# Fitting a minibinder to a strand-and-loop site on a glyoxalase-related protein

An exposed strand poses a mixed chemical problem: its backbone needs hydrogen-bond partners, while the aromatic, aliphatic and charged side chains around it each prefer different company. Our target, a glyoxalase-related protein domain-containing protein from Rubellimicrobium, offers such a site. All structures and changes in binding here come from computation rather than measurement.

Target: MIRLTDVGTTMTSHETARSREVLKTEARIWREQCQARGEPVTHGAALEAVARRHGFRDWNAACGLLPERDPAPLASGERVAGTYLGHPFEGVLVAATPLGAGQSRVTVLFDAPVNVTAGSPYAHLRQRVTATLDEDGTSPARTGNGEPHMRLRRA

Starting binder: GELIFKDADGNEIARGRKDGKIIESINPKYRNKRALLAQIRAAAREALAELRQFPDDTIIQVIRLPPQ

Folding the sequences together gives this model.
């Protein structure tokens, strides 16, 4: 088995939404490391350094572009919407179980059954399904045309 | 996972499972409809072939027969 873990804890791209809370935590850790090396830095200097590391001009720019906190995770019982095998749905999140590495296994009950076949004389309707989703709410698994098995969002 | 077989009007004819014993119960109203039950067995075979193409992510699948 090949382990494809992200060994870095640095936030190397600002193209994906990050939060001010995460950058503040990184700055605090970096400041503690600097102090341990005998090179103390101020709180403000640490924030500026972390902001620039992530590609922002300064801390004020980071604050203008980032939310204070990461969005709350989806909870069982919430209304959800998205696509399943490329077909739109609305429904209820029946269960969500963390799997680690930013992934979750979810079970969704669709409001109306979804017909997932095009060429069959029988309509194959799915109403209750599971999927593994990454932190963006998208399945890593793909159909033959490259469509994720599921894309999920809060409705 | 569970399989539920319905006619074109949405009436339930039979239920089954994906694991080896595909048809587990038949609505008594349809018990003597031999041609219909043969059609359901064919539909079940098609449903199982479909599921082989994807990880088993379906807990409940409804199979609706075409109008006849």

Swaps are always in the binder, which has 68 residues; higher numbers belong to the target. Each mutant is built on and compared with the reference, the best design so far.

## The helix and the pairing strand

We begin with Q39->F/A43->E/Q61->N. In the helix, Q39 grazes the target's Y122 and A43 packs against it; on the strand, Q61 hydrogen-bonds to H124 and rests on R126. Introduced into the starting design, these swaps produce a large predicted loss in binding. No reliable pose emerges. Crowding around Y122 is possible, but no swap is isolated.

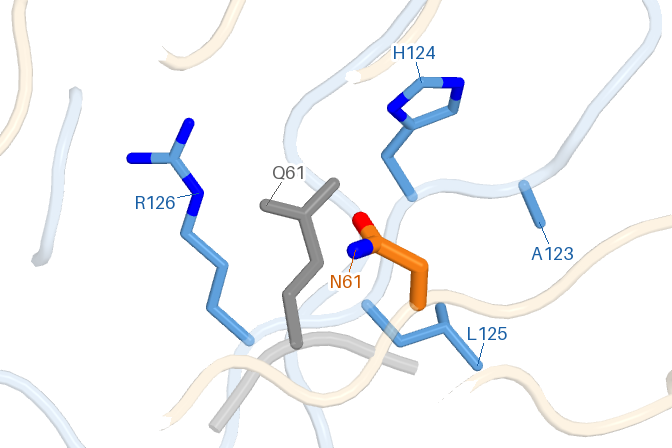
Q61->N, overlaid on the earlier pose, near A123, H124, L125 and R126, with the old side chain gray, the new orange and target residues blue. Each close-up shows one of several predicted models, with close polar atoms joined by dashes; the text counts only contacts that most of the models share.

In A43->W/E50->L/V62->I, A43 again starts against Y122, E50 engages H124 and forms a salt bridge with R126, and V62 pairs backbones with L125. Adding these swaps should make binding much weaker. The complex cannot be modelled confidently. Tryptophan may be too bulky, and leucine cannot supply glutamate's polar bonds.

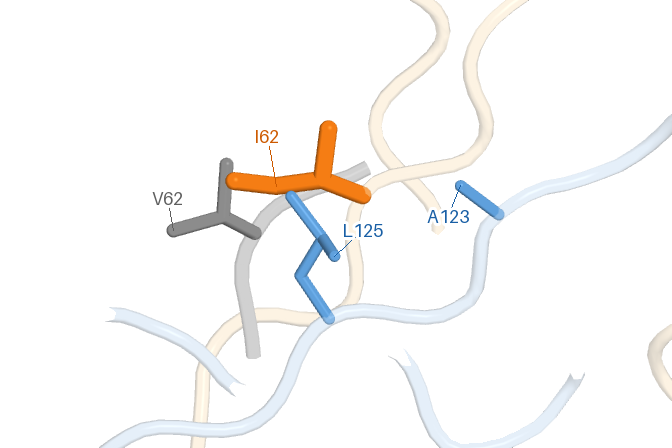
V62->I beside the target's A123 and L125.

Next comes E24->T/Q61->D/P66->L. E24 has no lasting target contact, Q61 touches H124 and R126, and P66 lies against P121 and Y122. It seems from the prediction that this mutant binds far more strongly, and it becomes the reference.

D61 keeps the H124 hydrogen bond, packs against that ring and gains a salt bridge with R126. L66 retains proline's partners, and T24 stays off the interface. Elsewhere, L51 meets H124 and F54 shifts from H149 to V116, although E46 loses its bond to S120, E50 loses its salt bridge, and the binder's K18 nears the like-charged R126. A carboxylate serving both histidine and arginine plausibly helps, but the credit belongs to the three swaps together.

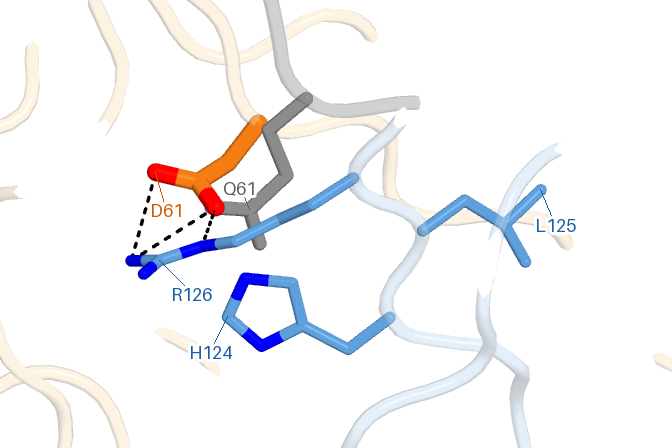
Q61->D with the target's H124, L125 and R126.

## The binder's loops and strand

P55->A/L65->M/L66->Y alters both ends of the strand. P55 packs against L85 and H149 while its backbone bonds to R126; L65 brushes Y122, and L66 covers P121 and Y122. The predicted annotation is strongly affinity-reducing. With no dependable pose, a loosened loop and an oversized tyrosine are only candidate causes.

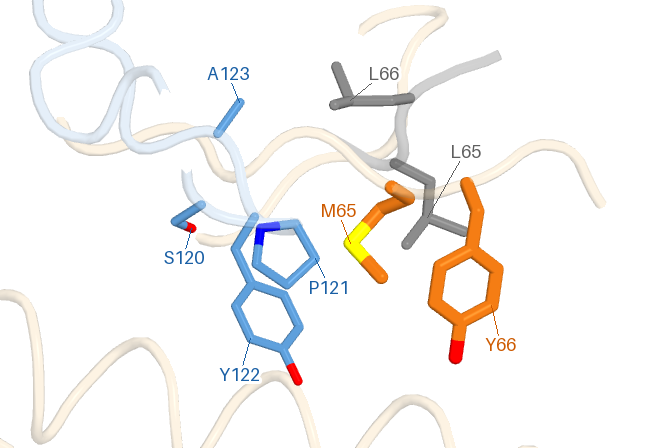
L65->M and L66->Y near the target's S120, P121, Y122 and A123.

Y30->F removes a hydroxyl from a loop residue with no steady target contact. It produces essentially no net change in predicted binding and is not kept. F30 also stays clear of the target, which probably explains the indifference.

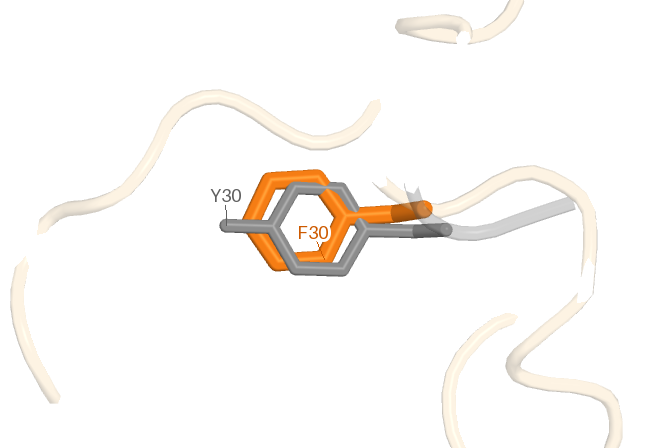
Y30->F, with no target residue close enough to draw.

E46->Q/D61->P/L66->M replaces E46 beside Y122, D61 between H124 and R126, and L66 against P121 and Y122. These swaps should make binding much weaker. No convincing pose results. Proline lacks both aspartate's charge and a backbone NH, making it a suspect in a strand.

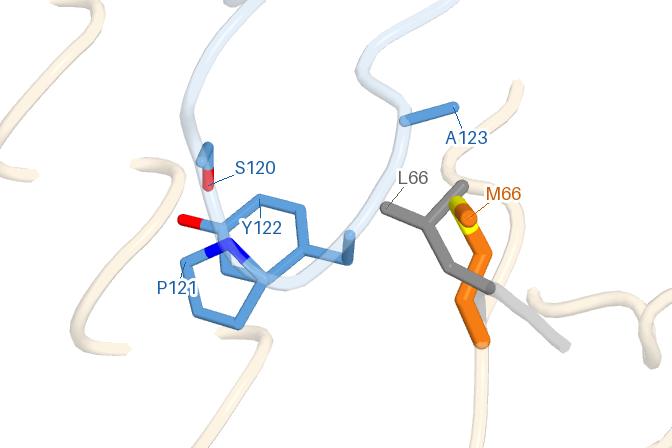
L66->M, overlaid on the earlier pose, near S120, P121, Y122 and A123.

D61->Y changes only the aspartate that bonds to H124 and R126. This mutant is predicted to bind far less strongly than the reference. One swap is enough to leave the pose uncertain, probably because a large neutral ring forfeits the salt bridge and fits poorly. Neutral glutamine does give a pose in the starting design, so charge alone is unlikely to explain it.

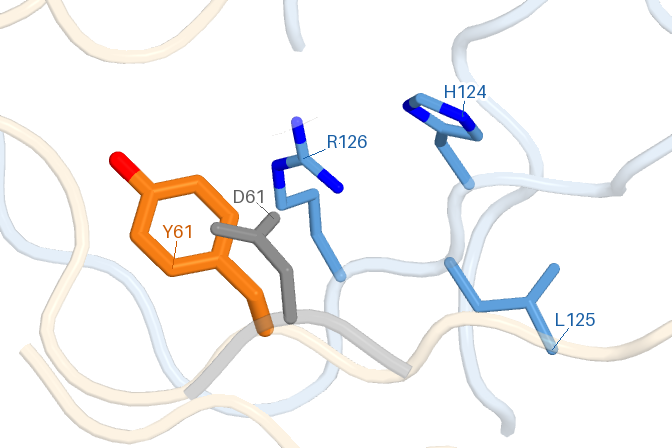
D61->Y beside the target's H124, L125 and R126.

F54->M/D61->Y/L66->A repeats that swap while changing F54, which touches L85, V116, T117 and H124, and L66, which touches P121 and Y122. The computed annotation is strongly affinity-reducing. Again the binder cannot be placed reliably. Y61 could account for this alone, so we learn little about its companions.

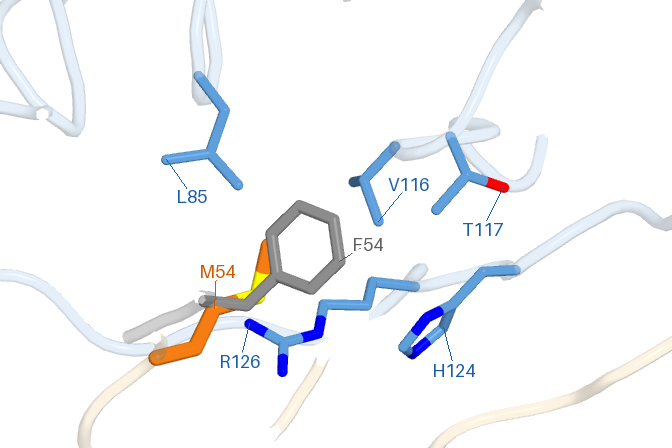
F54->M, overlaid on the earlier pose, among L85, V116, T117, H124 and R126.

F54->L exchanges that same ring, lying against L85, V116, T117 and H124, for a branched aliphatic group. Introduced into the reference, it produces a gain in predicted binding and is carried forward. L54 keeps V116 and H124, gives up L85 and T117, and reaches R126. The smaller side chain may nest better here, suggesting that fit matters more than hydrophobic bulk.

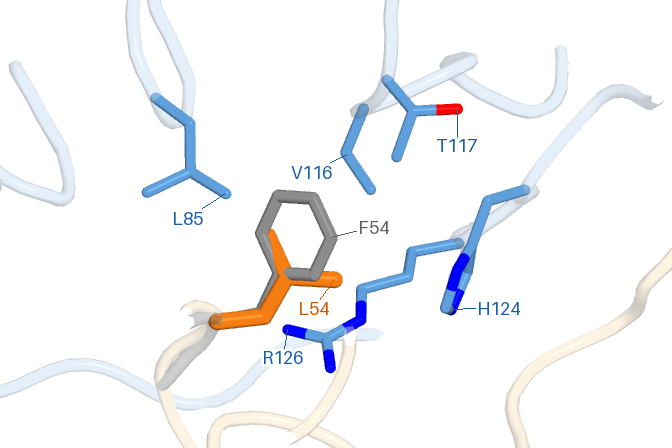
F54->L among the target's L85, V116, T117, H124 and R126.

## Around the target's Y122, H124 and R126

In A47->R/L54->M/P55->A, A47 starts with a backbone hydrogen bond to Y122, L54 against V116, H124 and R126, and P55 against L85 and H149. Adding these swaps should make binding much weaker. No trustworthy pose remains. Arginine may crowd the helix's approach to Y122, though either loop swap could contribute.

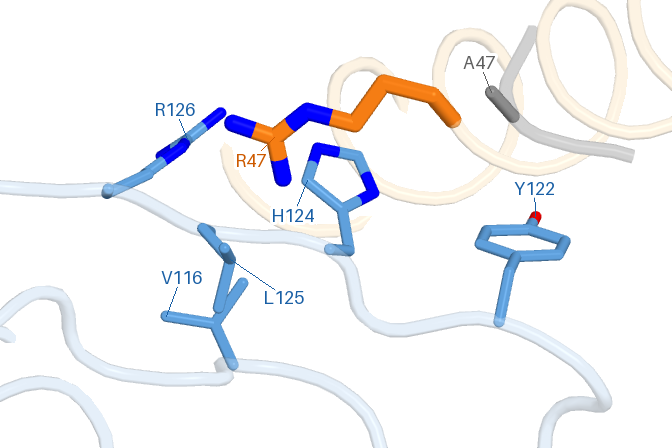
A47->R, overlaid on the earlier pose, near V116, Y122, H124, L125 and R126.

L54->F/D61->P/L66->P restores two starting residues and puts proline in the strand. L54 and D61 both touch H124 and R126, while L66 now spans P121, Y122 and A123. The mutant appears, in prediction, to bind far less strongly. Its placement is unresolved. Since F54 and P66 both occur in well-defined complexes, P61 is the likeliest cause.

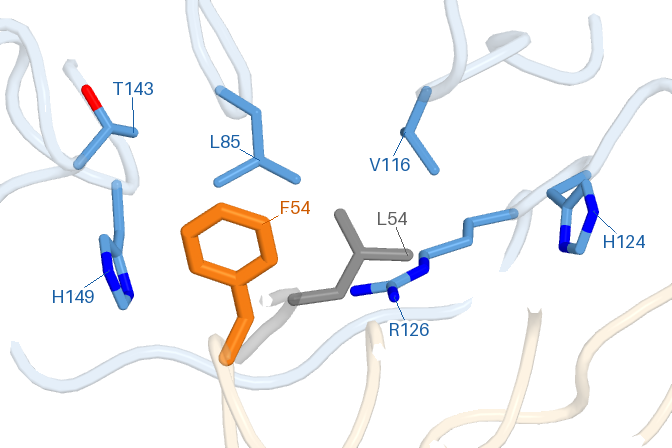
L54->F with the target's L85, V116, H124, R126, T143 and H149.

A47->F/E50->K/D57->F changes three hydrogen-bonding residues. A47's backbone bonds to Y122, and E50 bonds to S120, Y122 and H124; D57 bonds to Y84 and pairs backbones with T130. The predicted annotation is strongly affinity-reducing. There is no secure pose to inspect, but neither lysine nor phenylalanine can accept hydrogen bonds through its side chain as a carboxylate does.

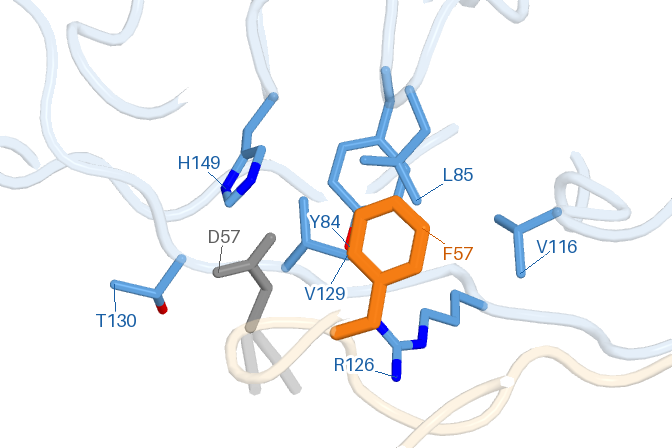
D57->F, overlaid on the earlier pose, near Y84, L85, V116, R126, V129, T130 and H149.

With E46->D/P55->V/L66->F, the old contacts are E46 with Y122, P55 with L85, R126 and H149, and L66 with P121 through A123. Together the swaps produce a large loss in computed binding. The pose is undetermined, and the old contacts do not reveal which swap matters.

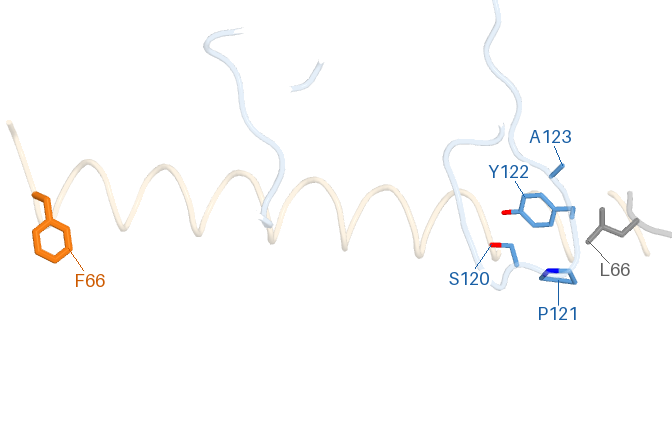
L66->F, overlaid on the earlier pose, near S120, P121, Y122 and A123.

R34->P changes a helix residue without a persistent target contact. It should make binding about the same, and the reference stays. P34 also makes no steady contact. E46 and A47 lose their backbone bonds to Y122, while E46 gains another bond to it; E50 shifts its packing from T117 to H124, and L54 meets T117. These adjustments apparently balance.

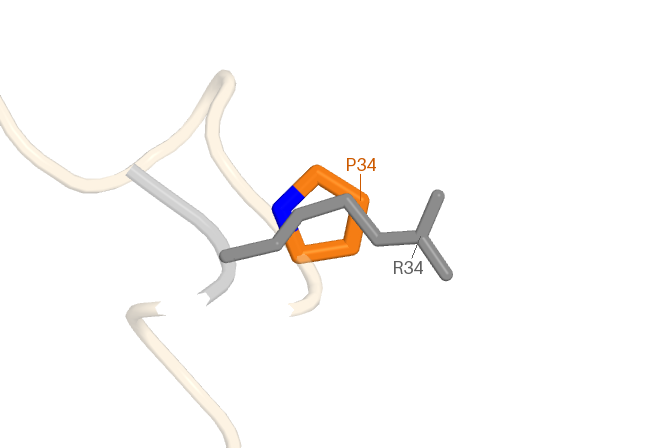
R34->P, with the old binder overlaid on the new pose and no target residue close enough to draw.

## The helix end and the adjoining loop and strand

E50->D/L51->N/L54->I alters three neighbours of H124: E50 hydrogen-bonds to it, and both leucines pack against it. This mutant is expected to bind far less strongly. No firm pose is found. Aspartate may fall short of glutamate's partners, while asparagine and isoleucine change the polarity and shape of the histidine's cover.

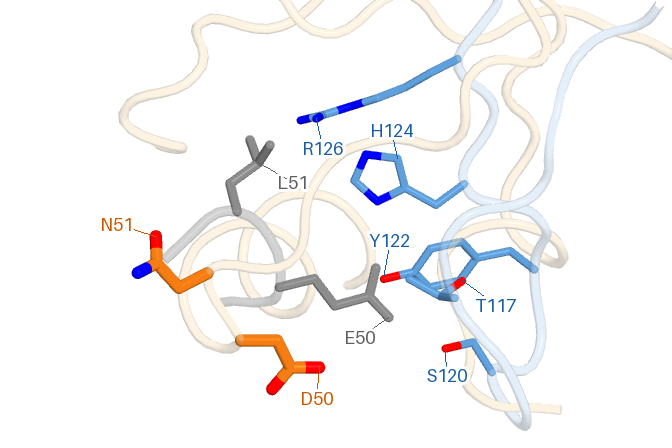
E50->D and L51->N, overlaid on the earlier pose, near T117, S120, Y122, H124 and R126.

In E46->I/D57->Y/I60->Y, E46 starts against Y122, D57 bonds to Y84 and T130, and I60 only skims L125. The predicted annotation is affinity-reducing. I46 packs against P121 and Y122 without the backbone bond, Y57 keeps the T130 pairing but loses Y84, and Y60 makes no lasting contact. L54 leaves H124, and T58 gains V129 but loses its bond to R128. The added packing apparently does not repay these losses.

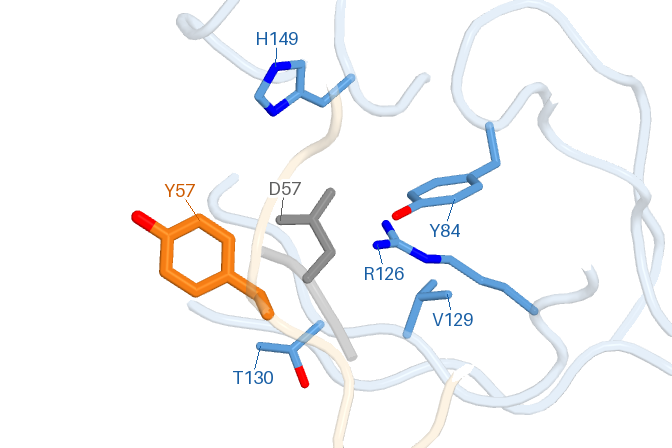
D57->Y near the target's Y84, R126, V129, T130 and H149.

E50->S/I63->Y/L66->M changes E50, bonded to S120, Y122 and H124; I63, packed against Y122 and H124; and L66, over P121 through A123. The swaps produce a large predicted loss in binding. The docking is uncertain; serine may be too short and tyrosine too large.

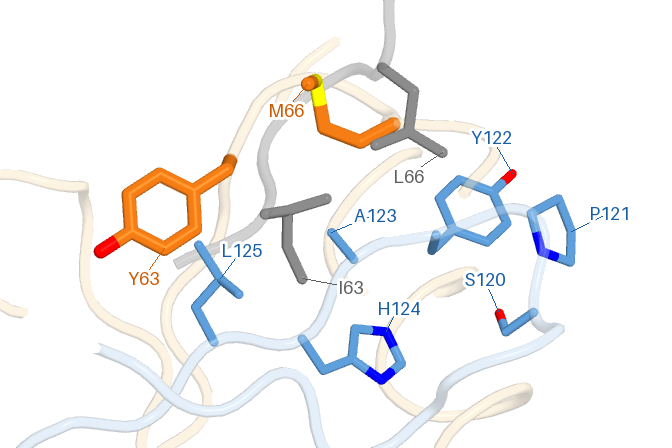
I63->Y and L66->M near the target's S120, P121, Y122, A123, H124 and L125.

E50->H/P55->D/V62->I replaces that same glutamate, the proline against L85 and H149, and the valine paired with L125. Adding these swaps should make binding much weaker. H50 merely grazes V116, T117 and H124, and D55 has no stable contact. L54 loses V116 and H124, and E46 loses its backbone bond to Y122. Because I62 preserves valine's contacts, the other two swaps are the likelier causes.

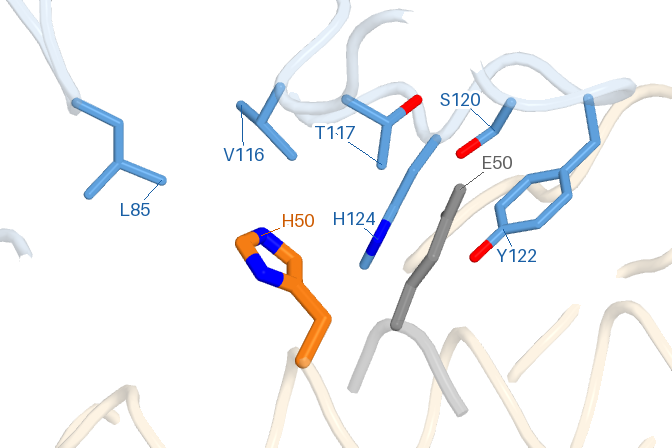
E50->H among the target's L85, V116, T117, S120, Y122 and H124.

## What this target wants

The best design carries E24->T/F54->L/Q61->D/P66->L and is predicted to bind far better than the start, with a confidently modelled interface.

Final binder: GELIFKDADGNEIARGRKDGKIITSINPKYRNKRALLAQIRAAAREALAELRQLPDDTIIDVIRLLPQ

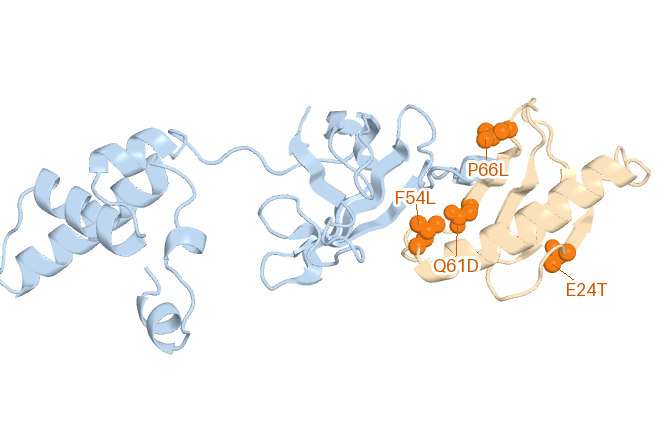
The final complex, target pale blue and binder pale orange, with side chains that differ from the start as orange spheres.

The predictions favor a binder whose backbone pairs with the target's T130, L125 and A123 through positions 57, 62 and 64. Its side chains converge on the target's Y122, H124 and R126. The clearest evidence, from single swaps, favors aspartate over tyrosine at 61, between H124 and R126, and leucine over phenylalanine at 54, beside V116.

The remaining preferences rest on modelled contacts and grouped swaps. They favor glutamate at 50 to reach S120, Y122 and H124, aspartate at 57 for Y84, and proline at 55 against L85 and H149. Alanines at 43 and 47 sit close to Y122 alongside E46, while aliphatic residues at 51, 63 and 66 cover the stretch from P121 to H124. The predictions argue against bulk at those alanine positions, proline or a large ring at 61, and trading hydrogen-bonding carboxylates for hydrophobic surface. The swaps at 30 and 34, away from the target, make little predicted difference.